Side-chain replacements in a minibinder against a DtxR-family repressor

The starting design was a 63-residue minibinder that laid three strands and part of a helix against its target, an iron (metal) dependent repressor of the DtxR family from Butyrivibrio. All structures and binding effects described here were computed, not measured, and may be mistaken.

Target sequence: MALQESGEMYLETIYVLSQTHTNVRAIDIGEELGYSRPSVSRAMHLLKDEGLIKIDEYGFVKLSEAGAVLAKRIYERHTVLTDVLMDLGVDEKTASEDACRIEHYISDTTFDAIKAHRAKYGNK

Starting binder: GFIVRIEIHPDPEGYTTIIVEVEPPKGEEYDWMNTFKDITDEEAIRLAIELGEKHLRIIQAAQ

The two are predicted to dock like this:
């Protein structure tokens, strides 16, 4: 169970770091997540074997096309959940932190319902 | 000159992680992480040396 959510955390982190870094290194990912270098290496190995990331000859980490789809989906969950919590009156910092705790664990069914509800009522 | 640092990290599940860092005389440090399954300590040392030499050559050529 922890491996699936851990893989999502890595993909999202790579996506976010790519927004501000020309090149993303495994050490950058480990520093962002607070994980040891061997743990990061094993996770990167597994994600590469699944075809979700690529690592170039300089050691820079990039999302594959499939990895980018998953990373963007997880990031959308973060954004939508943060906005929903703020709509309920939660401050932005708390909403973002709690969205981060939720986004990896809820089903697609539940997320789609939340998103649809917000689309119907969300500018109120 | 260039500095090469190599770390070898075996784990109980049979994975061995080899980390290579290359520090050029100027500029940022580069790092590579490679994970291997079910290799011996002797194989790990040989791979570490080969990877260190390979990555050093790549960075030297890029400078």
């Amino acid at each position: 169970m922890a491996l699936q959510e851990s893989g999502e955390m890595y993909l999202e982190t790579i996506y976010v770091l790519s927004q501000t870094h020309t090149n993303v290194r495994a050490i950058d990912i480990g520093e962002e997540l607070g994980y040891s270098r061997p743990s990061v290496s094993r996770a990167m190995h597994l994600l590469k074997d699944e075809g979700l990331i690529k690592i170039d000859e300089y050691g820079f980490v990039k999302l594959s096309e499939a990895g980018a789809v998953l990373a963007k989906r997880i990031y959308e969950r973060h954004t939508v959940l943060t906005d929903v919590l703020m709509d309920l009156g939660v401050d932005e910092k708390t909403a973002s932190e709690d969205a981060c705790r939720i986004e990896h664990y809820i089903s697609d069914t539940t997320f789609d319902a939340i998103k649809a509800h917000r689309a119907k009522y969300g500018n109120k | 000159g260039f500095i090469v640092r190599i770390e070898i990290h075996p784990d109980p599940e049979g994975y061995t992680t080899i980390i290579v860092e290359v520090e050029p005389p100027k500029g940022e440090e580069y790092d590579w992480m490679n994970t291997f399954k079910d290799i011996t300590d002797e194989e790990a040392i040989r791979l570490a040396i080969e990877l260190g030499e390979k990555h050093l050559r790549i960075i030297q050529a890029a400078q």

The binder's first two strands faced the target helix bearing Arg37, Pro38, Ser41 and Arg42. Its third strand reached from that helix to target Ala26 and Ile27 and the target's Glu57 to Phe60 segment, while its helix rested on target Tyr58. Each candidate was made from the best design so far, the incumbent, and compared with it. Residues below belong to the binder unless assigned to the target.

The first candidate had arginine in place of Glu21, a second-strand residue salt-bridged to target Arg37. Relative to the starting design, it was predicted to be an equivalent binder, and was set aside. Arg21 lay against target Arg37 despite their like charges, suggesting that the original bridge contributed little.

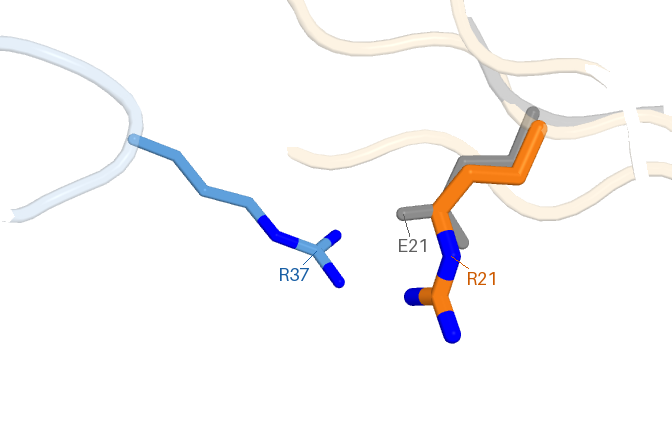
Arginine (orange) in place of Glu21 (gray), with target Arg37 (blue). Each close-up shows one of several predicted models, with close polar atoms joined by dashes; the text goes by what most predictions agree on, which may be fewer bonds.

Next came tyrosine in place of His9, which rested on target Pro38 from the first strand. The modelled binder held on more tightly and became the incumbent. Tyr9 kept the contact, and Met33 gained one with target Val40. The larger aromatic ring may have covered the nonpolar proline better.

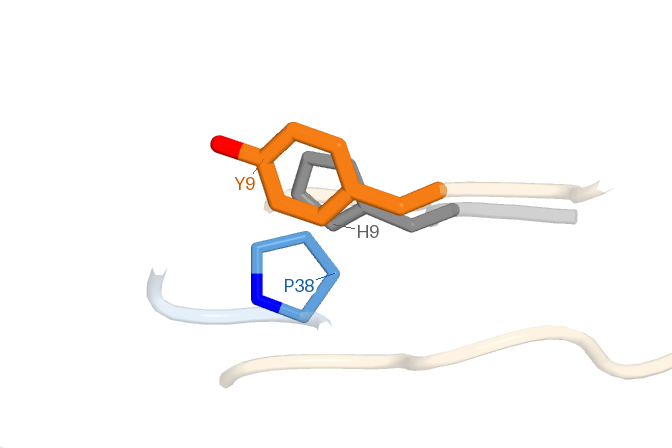
Tyrosine in place of His9, with target Pro38.

Arginine was then put in place of Tyr30, which lay against target Tyr58 and Phe60 from the third strand. Predicted binding worsened. Arg30 only grazed those rings, probably because a flexible, charged chain matched them less well than another ring did.

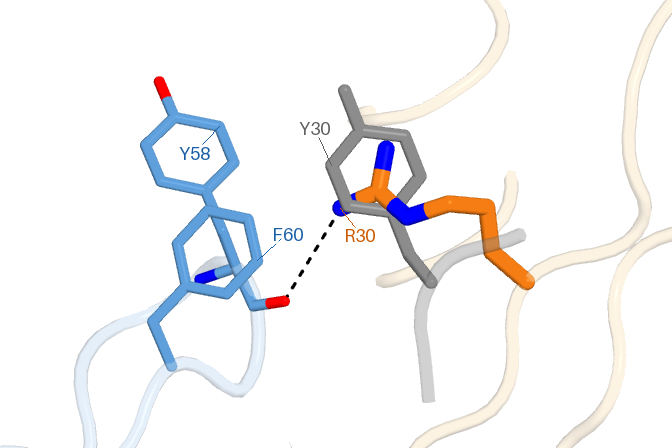
Arginine in place of Tyr30, with target Tyr58 and Phe60.

Another candidate faced the same aromatic patch with methionine in place of Tyr30. This made a poorer predicted binder than the incumbent. Met30 left both rings and merely brushed target Arg25, so nonpolar character alone seemed insufficient. Tyr30 stayed.

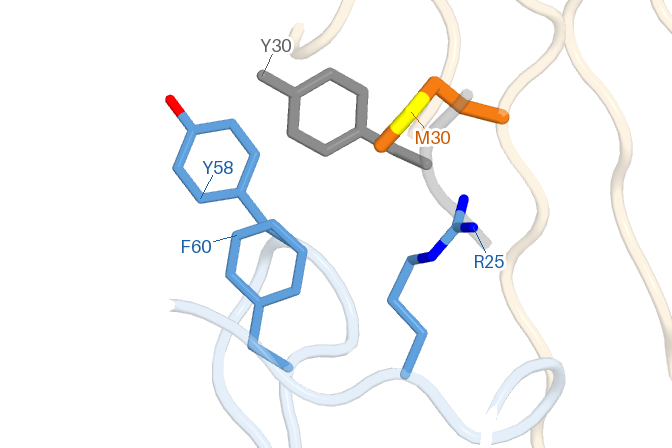
Methionine in place of Tyr30, with target Arg25, Tyr58 and Phe60.

Proline in place of Asp11, then only lightly touching target Arg42, was paired with leucine in place of Ala62, a helix residue against target Tyr58. The computed hold was looser than the incumbent's. The contacts were essentially unchanged and did not explain the loss or show which replacement caused it.

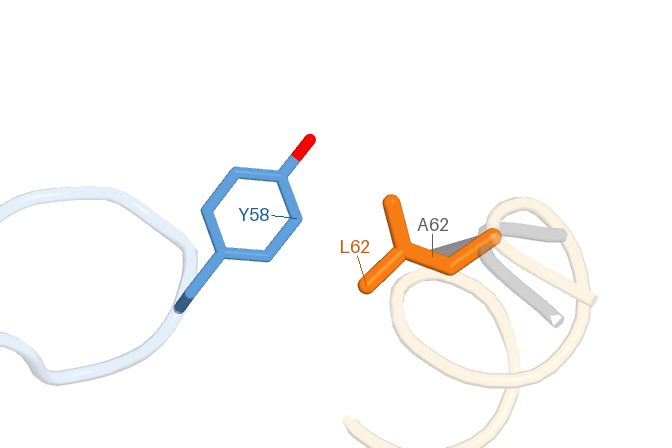
Leucine in place of Ala62, with target Tyr58.

The next candidate had aspartate in place of Glu13, a loop residue salt-bridged to target Arg42, and histidine in place of Asn34, which skimmed target Ser41 from the third strand. Predicted binding improved, and both were carried forward. Asp13 kept the bridge and His34 remained marginal, leaving the gain unexplained and attributable only to the pair.

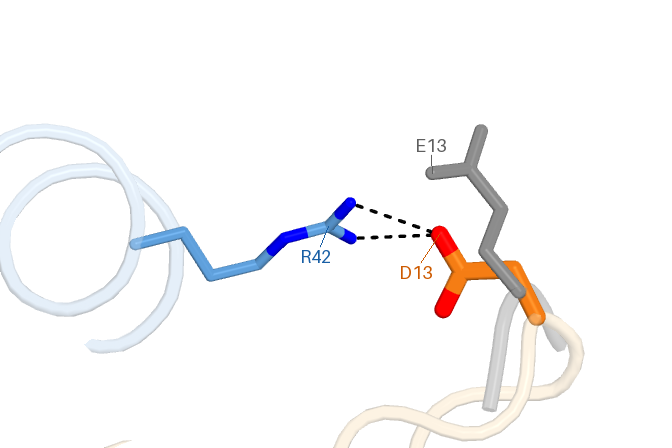
Aspartate in place of Glu13, with target Arg42.

Lysine was tried in place of Ile58, a helix residue lying against target Glu57 and Tyr58. The result was an equivalent binder by prediction, and Ile58 stayed. Lys58 preserved the packing and formed a salt bridge with target Glu57, while Asp31 gained one with target Arg37. The cost of drawing charges out of water may have offset their attraction.

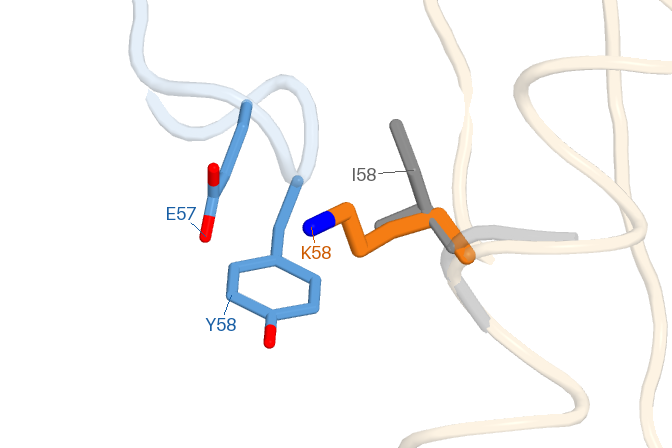
Lysine in place of Ile58, with target Glu57 and Tyr58.

Asparagine in place of Asp11, which in this incumbent formed a salt bridge with target Arg42, came with histidine in place of Glu28, a loop residue grazing target Arg25. The binder was predicted to hold on more loosely. Asn11 only brushed target Pro38 and Arg42, His28 had no lasting contact, and Asp31 lost its hydrogen bond to the backbone of target Ile27. The missing bridge was a plausible cause, though neither replacement was tested alone.

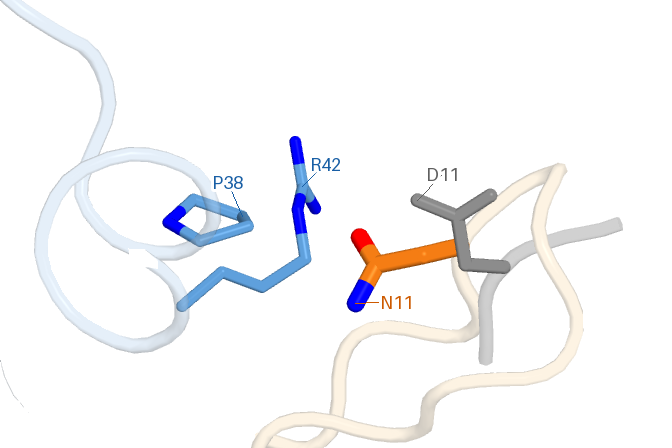
Asparagine in place of Asp11, with target Pro38 and Arg42.

Proline was put in place of Glu7, a first-strand residue salt-bridged to target Arg37. Computed binding held steady, and the incumbent remained. Pro7 scarcely reached the arginine, so this bridge also appeared dispensable.

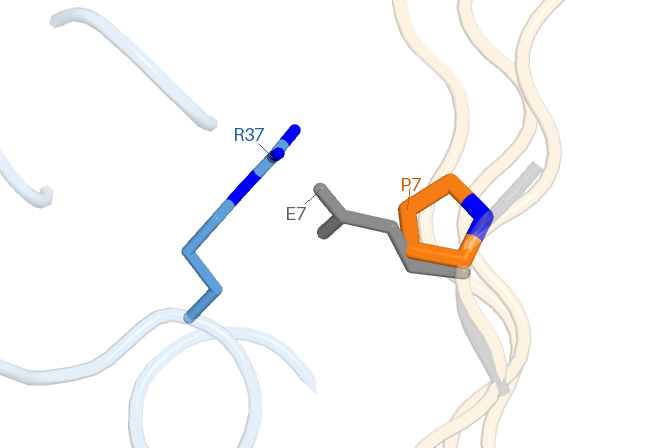
Proline in place of Glu7, with target Arg37.

Methionine followed in place of Asp31, a third-strand residue that lay against target Ile27 and hydrogen-bonded to its backbone. It made a poorer predicted binder. Met31 retained the packing but lost the bond, suggesting that the site favored a polar acceptor over nonpolar bulk.

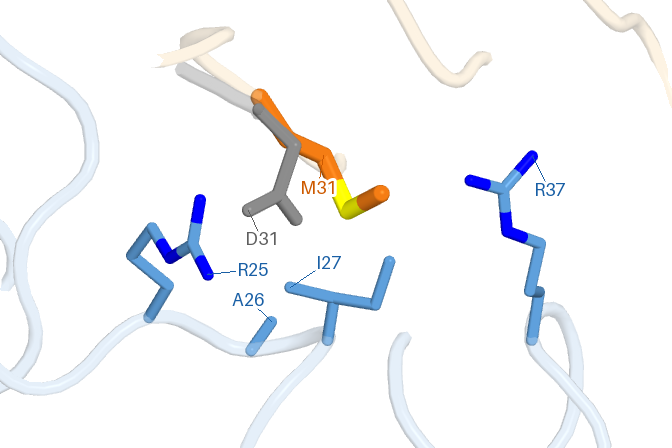
Methionine in place of Asp31, with target Arg25, Ala26, Ile27 and Arg37.

Isoleucine in place of Tyr9, which covered target Pro38, was combined with serine in place of Asp13, the salt-bridge partner of target Arg42. The modelled binder held on about as tightly as the incumbent, which was kept. Ile9 still met the proline, Ser13 made no persistent contact, and the bond from Asp31 to target Ile27 disappeared. An aliphatic side chain could apparently serve at position 9, although the two replacements might have offset each other.

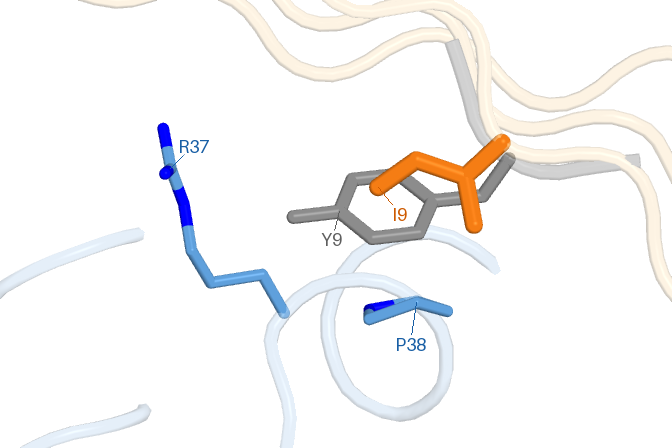
Isoleucine in place of Tyr9, with target Arg37 and Pro38.

Glutamine in place of Thr17, which touched target Pro38 and Ser41 from the second strand, accompanied glutamate in place of Asp31, the partner of target Ile27. Predicted binding was steady, and neither was adopted. Gln17 added contact with target Arg42 and a hydrogen bond to target Ser41, and Glu31 kept the bond to the target backbone while bridging to target Arg37. Thr35, however, lost its hydrogen bonds to target Ser41, perhaps cancelling those gains.

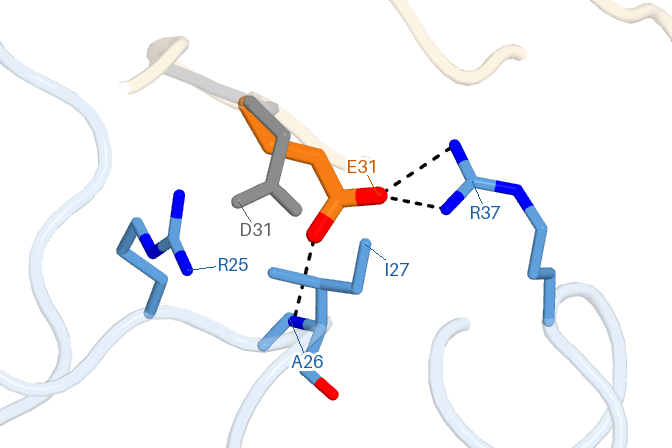
Glutamate in place of Asp31, with target Arg25, Ala26, Ile27 and Arg37.

Proline was then tried in place of Asp31, again beside target Ile27. Relative to the incumbent, this gave a poorer computed binder. Pro31 kept the packing without the hydrogen bond. Thr35 gained bonds, but Glu7, Thr17 and Trp32 each lost an interaction, as though the rigid proline had shifted the sheet on the target.

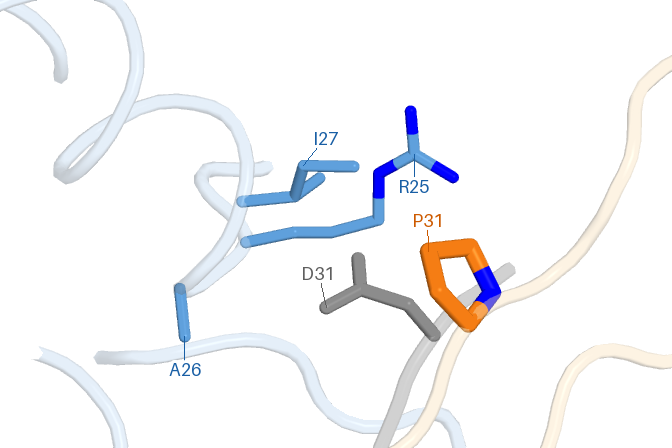
Proline in place of Asp31, with target Arg25, Ala26 and Ile27.

Arginine was put in place of Met33, which nestled among target Ala26, Val40 and Ser41 from the third strand. The predicted hold became far looser. Arg33 hydrogen-bonded to target Ser41 and the backbone of target Arg37, but left target Val40, and Thr17 and Thr35 lost interactions with target Ser41. Placing a positive charge in a largely nonpolar site, close to that of target Arg37, probably cost more than the new bonds returned.

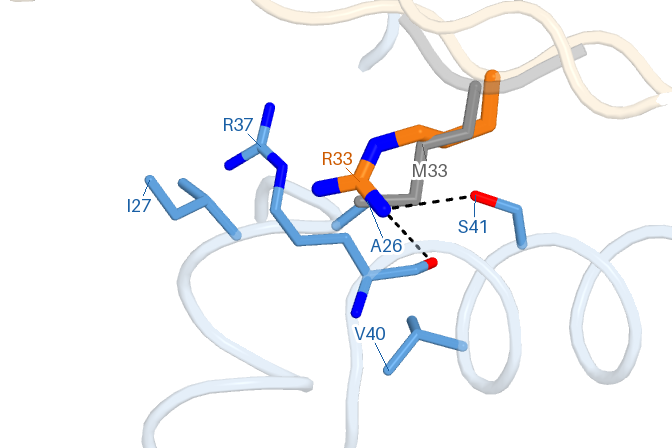
Arginine in place of Met33, with target Ala26, Ile27, Arg37, Val40 and Ser41.

Histidine in place of Tyr9, over target Pro38, was paired with asparagine in place of Glu28, at the fringe of target Arg25. Computed binding worsened. His9 still met the proline, while Asn28 had no stable contact. This agreed with the earlier preference for tyrosine over histidine, though Asn28 may have contributed.

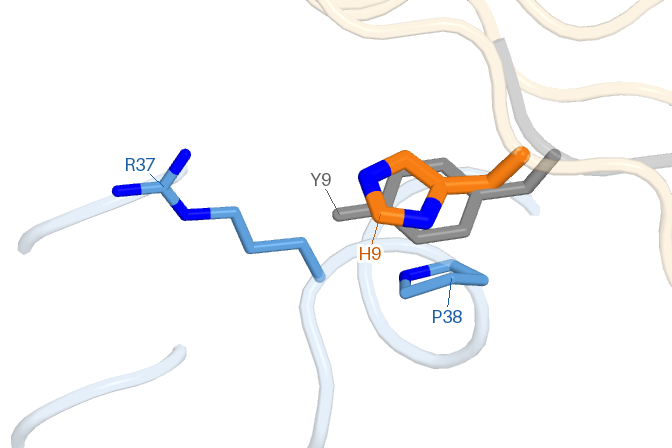
Histidine in place of Tyr9, with target Arg37 and Pro38.

Phenylalanine was put in place of Met33, among target Ala26, Val40 and Ser41. It made a better predicted binder, which became the incumbent. Phe33 kept those contacts and also reached target Ile27 and Arg37. Asp31 and His34 gained hydrogen bonds to target Ala26 and Ser41 respectively, although Asp13 lost its salt bridge. The broad, uncharged ring likely filled the site more completely.

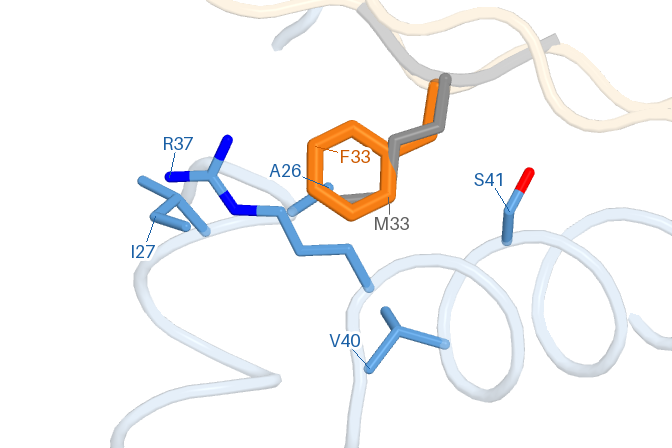
Phenylalanine in place of Met33, with target Ala26, Ile27, Arg37, Val40 and Ser41.

Arginine in place of Tyr9, on target Pro38, was combined with lysine in place of Ile58, on target Glu57 and Tyr58. The binder was predicted to hold on far more loosely, and could not be placed reliably enough to read its contacts. Lys58 alone had been tolerated in an earlier incumbent, so suspicion fell on Arg9, possibly repelled by target Arg37 and Arg42, but its effect was not isolated.

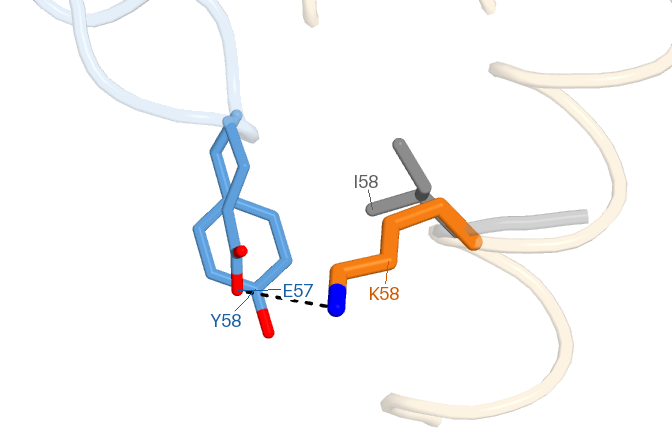
Lysine in place of Ile58, with target Glu57 and Tyr58.

The best design overall thus carried Tyr9, Asp13, Phe33 and His34. It was predicted to bind far better than the starting design, and its interface was modelled with confidence.

Final binder: GFIVRIEIYPDPDGYTTIIVEVEPPKGEEYDWFHTFKDITDEEAIRLAIELGEKHLRIIQAAQ

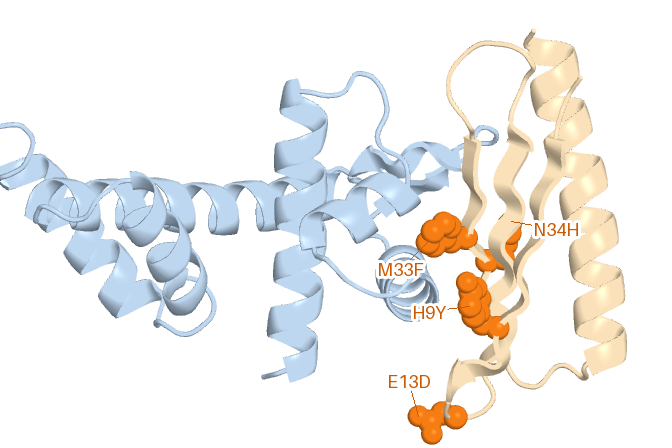
The final complex, with the target pale blue, the binder pale orange and the side chains that differ from the start as orange spheres.

Taken together, the predictions favored an interface built around the binder's third strand: phenylalanine at 33 among target Ala26, Ile27, Arg37, Val40 and Ser41, tyrosine at 30 against target Tyr58 and Phe60, and an acidic side chain at 31 beside the backbone of target Ile27. Trp32 and Thr35 added packing and hydrogen bonds but were never varied. On the first strand, the predictions favored tyrosine at 9 over target Pro38, with isoleucine a possible alternative, and, on the evidence of paired replacements only, aspartate at 11 near target Arg42. Asp13 and His34 were favored as a pair.

The predictions disfavored arginine at 33 and probably at 9, loss of the ring at 30, and methionine or proline at 31. Individual salt bridges from positions 7, 21 and 58 made little computed difference, so well-fitted aromatic side chains appeared to matter more to this target than additional charge pairs.